# Editing a minibinder against mitochondrial ATP synthase subunit delta

The binder covered a broad surface of fungal mitochondrial ATP synthase subunit delta (Fungi incertae sedis), running from a group of strands and their connecting loops to the neighboring helices. Nothing here was measured: the structures were predicted, and every statement about binding was inferred from them.

Target sequence: MYQLRSLVRPSLQLFRRGVQASTRLYATEAPAASAGPGKMVVNFVLPHEVLVKKQAVNQVNLSAVSGDLGILADHVPTVEQLKPGIVEIIGDESGSGTQKWFVSGGFAIMNPDSSLNINAIEAFKLDQISTESVAQELAKAEQNLASAKSEQEKEIAAIEIEVYEALKSALA

Starting 79-residue minibinder: MTLEEAKRNSDDLPEALAAYALAIIDRIKGDPELAEQFREFRRNVRYEEINGRWYAVYRVGDREIPFLVILFLLKELDQ

This is the structural model for those sequences.
């Protein structure tokens, strides 16, 4: 299978040319206003929507490449790549009004001023997701991995399997 | 136009998603920090179709990281 749209920018070439100091993008924000004792301020955005705007919360749980995290106001500054999984926002100690979304990927940036910025590609409530479609797509992705002939095909299949397995687990 | 309507009406999902970003301008108006977070995010994301599936390719420094677009897994919309 060819991909005509990727003719002039193979990922490897763009990777080498995109050498700008992206960590400065995540690490150099001016201090934002504090959310108060034991709280952090969360902004959670998609490319097409703002899901949470400057909400003071007790804790955010999420899955990152570095591991599953429970982020509190005293968490050290960090940049985390999101794995497919649940993002859970716990607004107060009671847990009432906890918000949950499944995200397929993105980034979470904990700033020095106790603000947490979440940039997700997509986010959906689990009840929006077709359990049958997930099962069908997982089976197809597993077949694609088994028959993959190139590193690109293997990488694509692996990405898909990771997402579909996380969805299957979350829907269970 | 909602994301679900864009999904129904577009064979070119990235164009539909880009059009939606303009619709949230009023929601971020008056919040320069949120507006910058949103703009920076959008500057670093592009979409690519591979084998009939869409991926959001997020640029972070000298890396590009593909994330699967899962919109196609949603239940059918009620009419």
């Amino acid at each position: 299978m060819y991909q005509l749209r990727s003719l002039v920018r193979p990922s490897l070439q763009l990777f080498r040319r995109g050498v700008q100091a992206s960590t400065r993008l995540y690490a150099t924000e001016a201090p934002a206003a504090s959310a108060g004792p034991g709280k952090m301020v969360v902004n959670f955005v998609l490319p097409h929507e703002v899901l949470v705007k400057k909400q003071a919360v007790n804790q955010v749980n999420l899955s990152a490449v570095s591991g599953d995290l429970g982020i509190l106001a005293d968490h050290v500054p960090t940049v985390e790549q999101l794995k497919p999984g649940i993002v859970e926002i716990i607004g107060d100690e009671s847990g009432s009004g906890t918000q949950k979304w499944f995200v397929s990927g993105g980034f979470a940036i904990m700033n020095p001023d106790s603000s947490l910025n979440i940039n997700a590609i997509e986010a959906f409530k689990l009840d929006q997701i077709s359990t049958e479609s997930v099962a069908q797509e997982l089976a197809k992705a597993e077949q694609n991995l088994a028959s993959a002939k190139s590193e690109q095909e293997k990488e694509i299949a692996a990405i898909e399997i990771e997402v579909y397995e996380a969805l299957k687990s979350a829907l269970a | 136009m909602t994301l679900e309507e864009a999904k129904r009406n577009s064979d070119d999902l990235p164009e539909a998603l880009a059009a939606y970003a303009l619709a949230i301008i009023d929601r971020i108006k008056g919040d320069p920090e949120l507006a910058e977070q949103f703009r920076e995010f959008r500057r670093n994301v592009r979409y690519e179709e591979i084998n009939g599936r869409w991926y959001a390719v997020y640029r972070v420094g000298d890396r590009e990281i593909p994330f699967l677009v899962i919109l196609f897994l949603l239940k059918e919309l009620d009419q």

A script chose the edits, all of them in the binder. Each candidate was built from, and compared with, the best design so far, called the parent sequence.

## A to L at position 21, K to E at position 75

The candidate ranked far lower than the starting design. Binder A21 had only grazed target P47 and H48, and L21 found no stable contact. In the binder's C-terminal loop, E75 kept the backbone hydrogen bond with target Q128 but lost K75's bond to the D127 backbone. A carboxylate cannot donate such a bond, a plausible cost, although neither edit was tested alone.

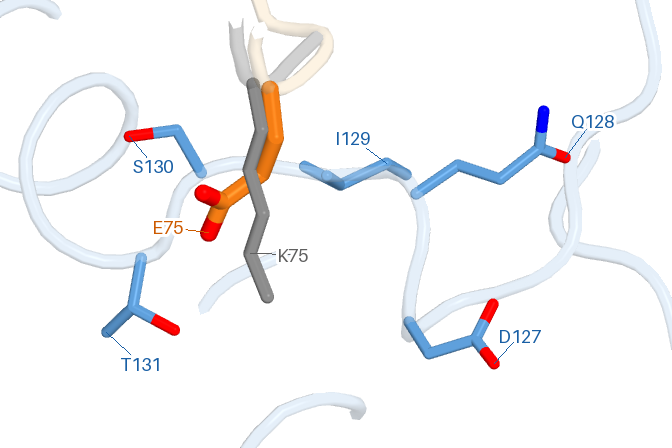
K to E at position 75 beside target D127 to T131, with the old side chain gray, the new one orange and target residues blue. Here and below, any dashes link polar atoms that lie close in one sampled model; the description keeps to bonds found in a majority of the models.

## L to Y at position 71, K to R at position 75

Predicted affinity increased, and this became the parent sequence. Binder Y71 retained the backbone hydrogen bond to target E122 but gave up leucine's packing against F124. R75 kept lysine's contacts and added a hydrogen bond to the target I129 backbone, while binder K7 formed a salt bridge with target E122. Either addition may have helped.

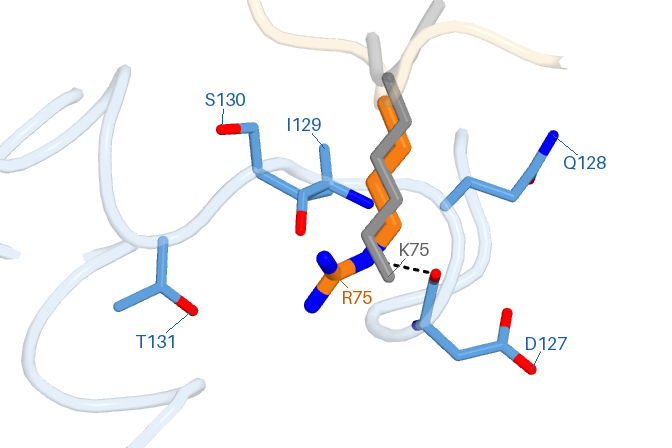
K to R at position 75, with target D127 to T131.

## F to S at position 67, L to W at position 68

This pair underperformed badly in silico and could not be placed reliably on the target. In the binder's third strand, F67 had covered target Q81, G105, G106, F107 and I121, while L68 lay against E160, V163 and Y164. Serine probably left a gap, and tryptophan may have been too bulky.

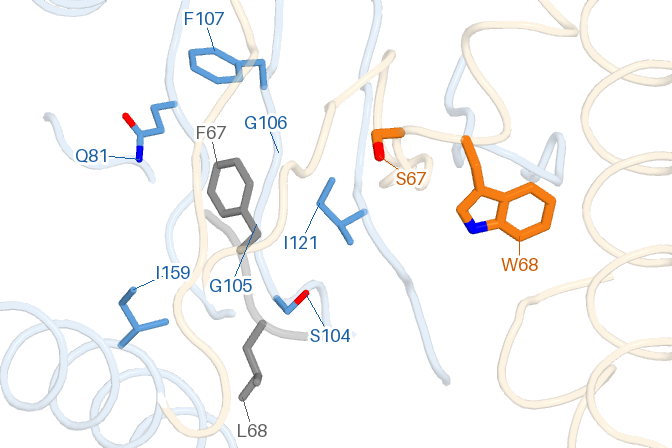
F to S at position 67 and L to W at position 68, laid onto the earlier pose, with target S104 to F107, I121 and I159.

## F to D at position 41, L to E at position 73

Predicted affinity decreased sharply, and no dependable pose emerged. Binder F41, on the third helix, had rested on target V45 to P47 and N119 to I121. Binder L73 had packed against target S133, V134, E137 and Y164. Burying carboxylates at these sites would likely be costly, especially beside the acidic E137.

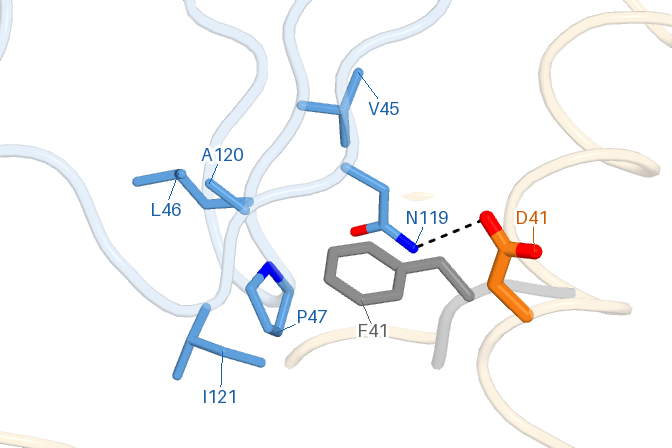
F to D at position 41, with target V45 to P47 and N119 to I121.

## Y to F at position 55, R to K at position 75

The candidate ranked lower. Without a hydroxyl, binder F55 lost the hydrogen bond to target E160, though it packed against I159 as well as I156. Binder K75 lacked arginine's bond to the target I129 backbone, and binder Q37 and Y58 stopped hydrogen bonding to target N119. The new packing apparently did not repay these polar losses.

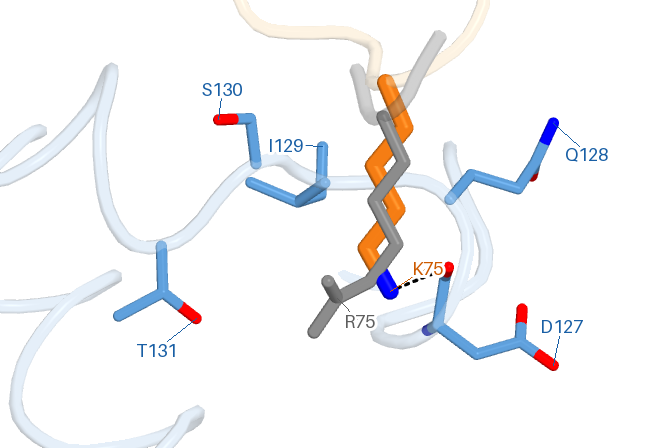
R to K at position 75, with target D127 to T131.

## F to E at position 38, I to K at position 70

The result ranked far below the parent sequence, with its placement uncertain. Binder F38 had leaned on target P47 and H48. Binder I70 had nestled against target F102, S104 and F124 while its backbone bonded to E122. Both edits put charge where nonpolar side chains had packed, which probably disrupted the fit.

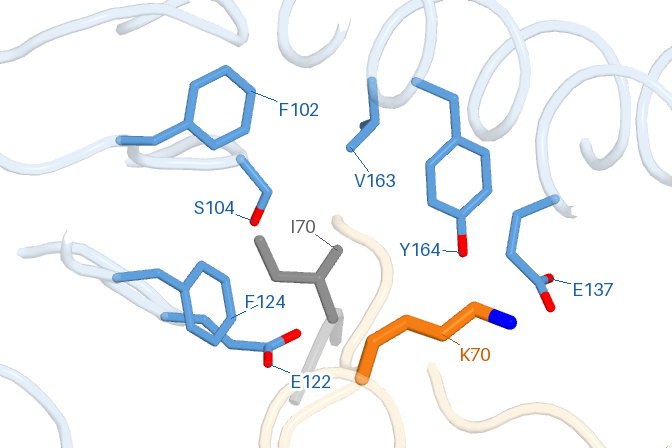
I to K at position 70, with target F102, S104, E122 and F124.

## L to Q at position 3, R to F at position 63

Here predicted affinity fell steeply, and the model settled on no trustworthy pose. Binder L3 had only brushed target H48 and E49, and binder R63 had no consistent partner on the target. The contacts did not explain so large a drop.

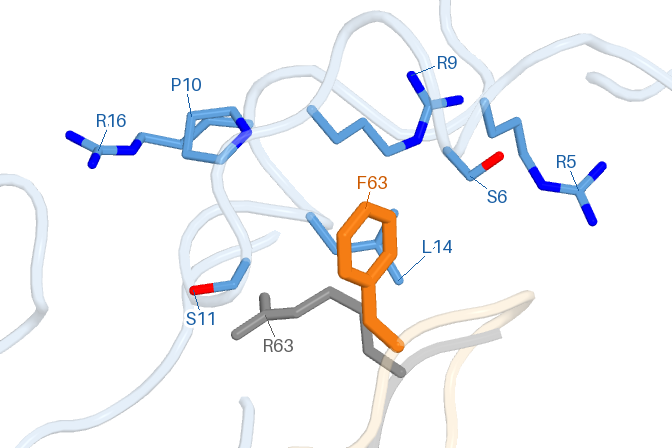
R to F at position 63, with target R9, S11, L14 and R16.

## R to V at position 63, R to K at position 75

This candidate underperformed heavily in silico and lacked a reliable pose. Lysine at binder position 75 had been compatible with a defined pose before, so suspicion fell on the loss of R63. That residue might have supported the binder's own structure, but neither of its replacements was tested alone.

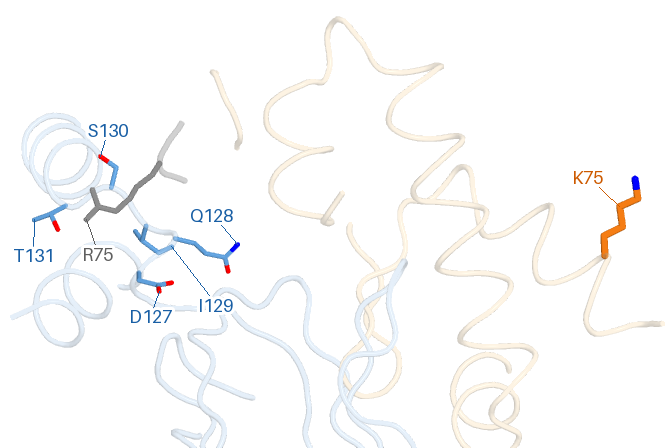
R to K at position 75, laid onto the earlier pose, with target D127 to T131.

## F to R at position 41, V to A at position 69

Predicted affinity decreased. Of the target patch that binder F41 had covered, R41 touched only N119. Binder A69 scarcely reached target E122, against which valine had packed. Both sites lost packing, which likely contributed.

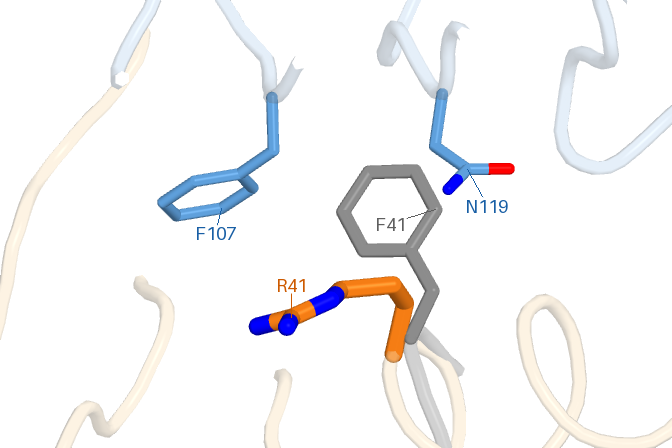
F to R at position 41, with the old binder laid onto the new pose beside target F107 and N119.

## G to K at position 61, F to A at position 72

The pair ranked much lower. Binder G61 had no lasting target contact, and K61 only skimmed target G18. Binder A72 lost phenylalanine's packing against target E137 and Y164, and neighboring binder L73 lost its backbone bond with target S130. The ring may have helped seat the whole loop.

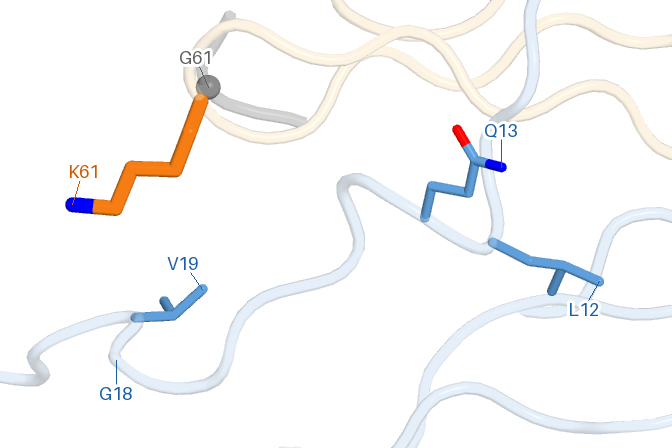
G to K at position 61, with target L12, Q13, G18 and V19.

## I to D at position 24, F to Y at position 67

The candidate underperformed in silico. Binder D24 stayed against target E49 and added a hydrogen bond to the V50 backbone, but brought like charges together. Binder Y67 kept target G105 and I121 while losing Q81, G106 and F107. That snug site may have had no room for a hydroxyl.

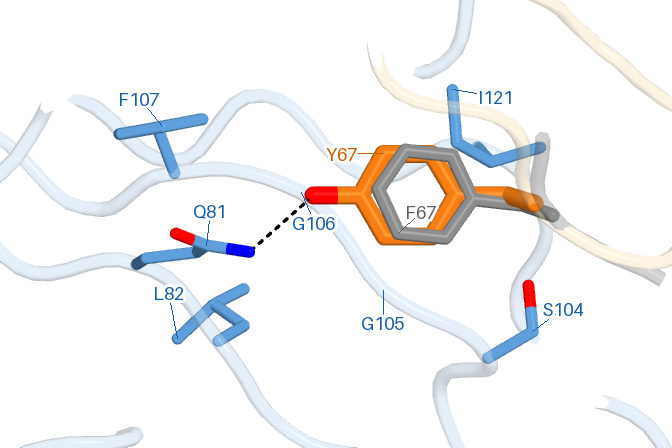
F to Y at position 67, with target Q81, G105, G106, F107 and I121.

## Y to W at position 47, I to K at position 50

These first-strand edits ranked lower. Binder W47 packed against target P47 and I121, where tyrosine had only grazed P47. Binder K50 still met target I156, as isoleucine had, but binder Y55 no longer did. Lysine may have suited that nonpolar spot poorly, though the contacts gave no clear explanation.

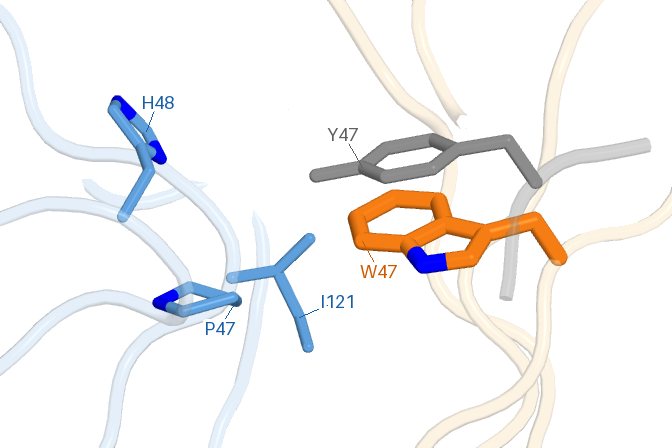
Y to W at position 47, with target P47, H48 and I121.

## L to P at position 3, F to R at position 41

Predicted affinity decreased, and the pose shifted. Binder P3 lost leucine's faint contacts and may have disturbed the first helix. Binder R41 hydrogen bonded to target N119 and the L46 backbone, but lacked the ring's packing on L46, P47, A120 and I121. Polar bonds seemed a poor substitute for that coverage.

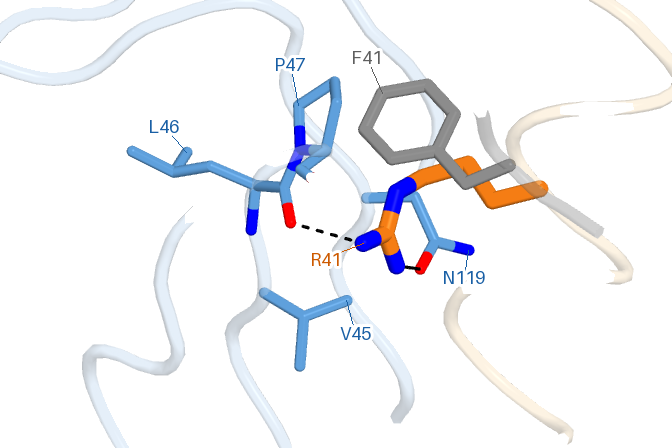
F to R at position 41, with the old binder laid onto the new pose beside target V45 to P47 and N119.

## A to F at position 21, I to T at position 24

The candidate outperformed the parent sequence in silico and replaced it. On the binder's second helix, F21 only brushed target P47 and H48. T24 kept isoleucine's contact with target E49, added V50 and hydrogen bonded to the H48 backbone. Binder Y20 and F38 also gained packing on this target stretch. Threonine may have supplied a polar bond without aspartate's charge, but its effect was not separated from that of F21.

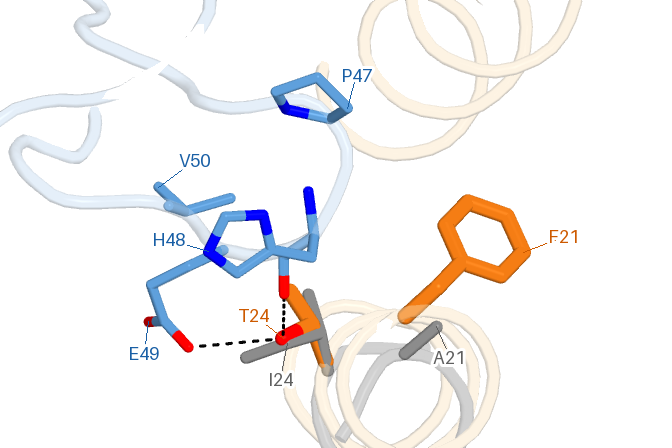
I to T at position 24 and A to F at position 21, with target P47 to V50.

## Y to E at position 20, R to K at position 75

This pair ranked higher and was carried forward. Binder E20 packed against target H48, as tyrosine had. Binder K75 kept arginine's contacts, which no longer included the hydrogen bond to target I129, and added packing on D127. Glutamate might suit a neighboring histidine, but the small contact changes left the cause uncertain.

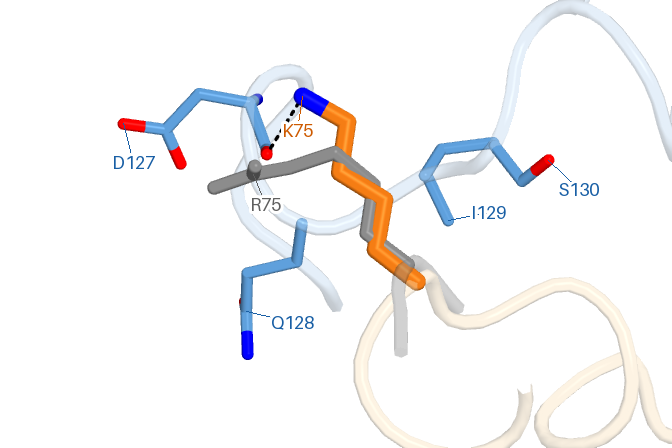
R to K at position 75, with target D127 to S130.

## F to R at position 41, R to E at position 42

Predicted affinity decreased greatly. Binder R41 touched target F107 and N119, abandoning the ring's contacts with V45 to P47. Binder E42 packed on target P47 as arginine had, while binder L17, T24 and I28 each lost packing on the target's H48 to V50 stretch. Removing the ring was again a likely contributor, though the charge reversal could also have mattered.

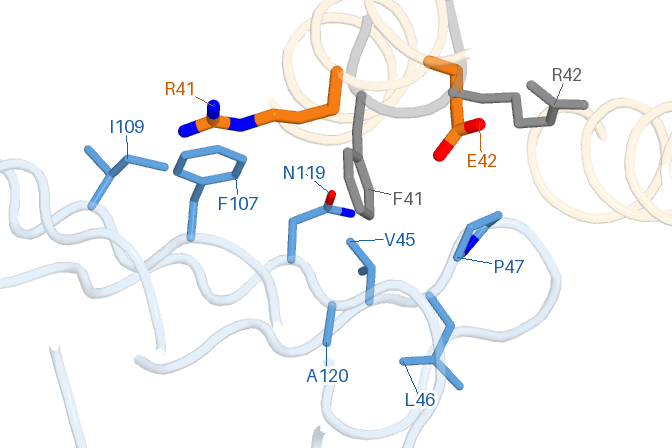
F to R at position 41 and R to E at position 42, with target V45 to P47, F107 and N119.

## The final design

The best design came from Y to E at position 20 with R to K at position 75. It ranked far higher than the start and had a confidently predicted interface. It carried E20, F21, T24 and Y71, with position 75 back at its original lysine.

Final sequence: MTLEEAKRNSDDLPEALAAEFLATIDRIKGDPELAEQFREFRRNVRYEEINGRWYAVYRVGDREIPFLVIYFLLKELDQ

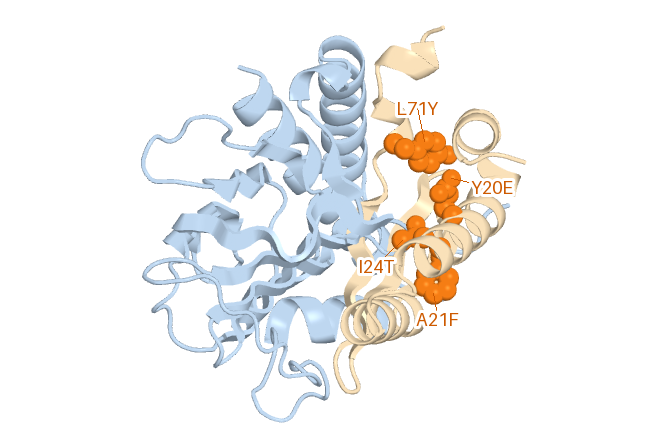
The whole final complex, with the target pale blue, the binder pale orange and side chains that differ from the start as orange spheres.

## What the predictions favored for this target

Since edits came in pairs, these preferences remained inferences. The predictions favored nonpolar packing along the binder's third strand and following loop: F67 over target G105, G106 and I121, L68 against V163 and Y164, I70 against F102 and F124, and F72 and L73 near Y164. They also favored aromatic binder F38 and F41 around target P47.

Hydrogen bonds complemented this packing, with binder Y55 reaching target E160, T24 the H48 backbone, and the main chain of binder positions 68 to 75 meeting target S104, E122, Q128 and S130. Position 75 suited lysine or arginine, each able to donate a bond to the target D127 backbone.

The predictions argued against charged or smaller side chains at the nonpolar anchors, extra bulk at binder positions 67 and 68, glutamate at 75, and replacing binder R63 despite its lack of steady target contact.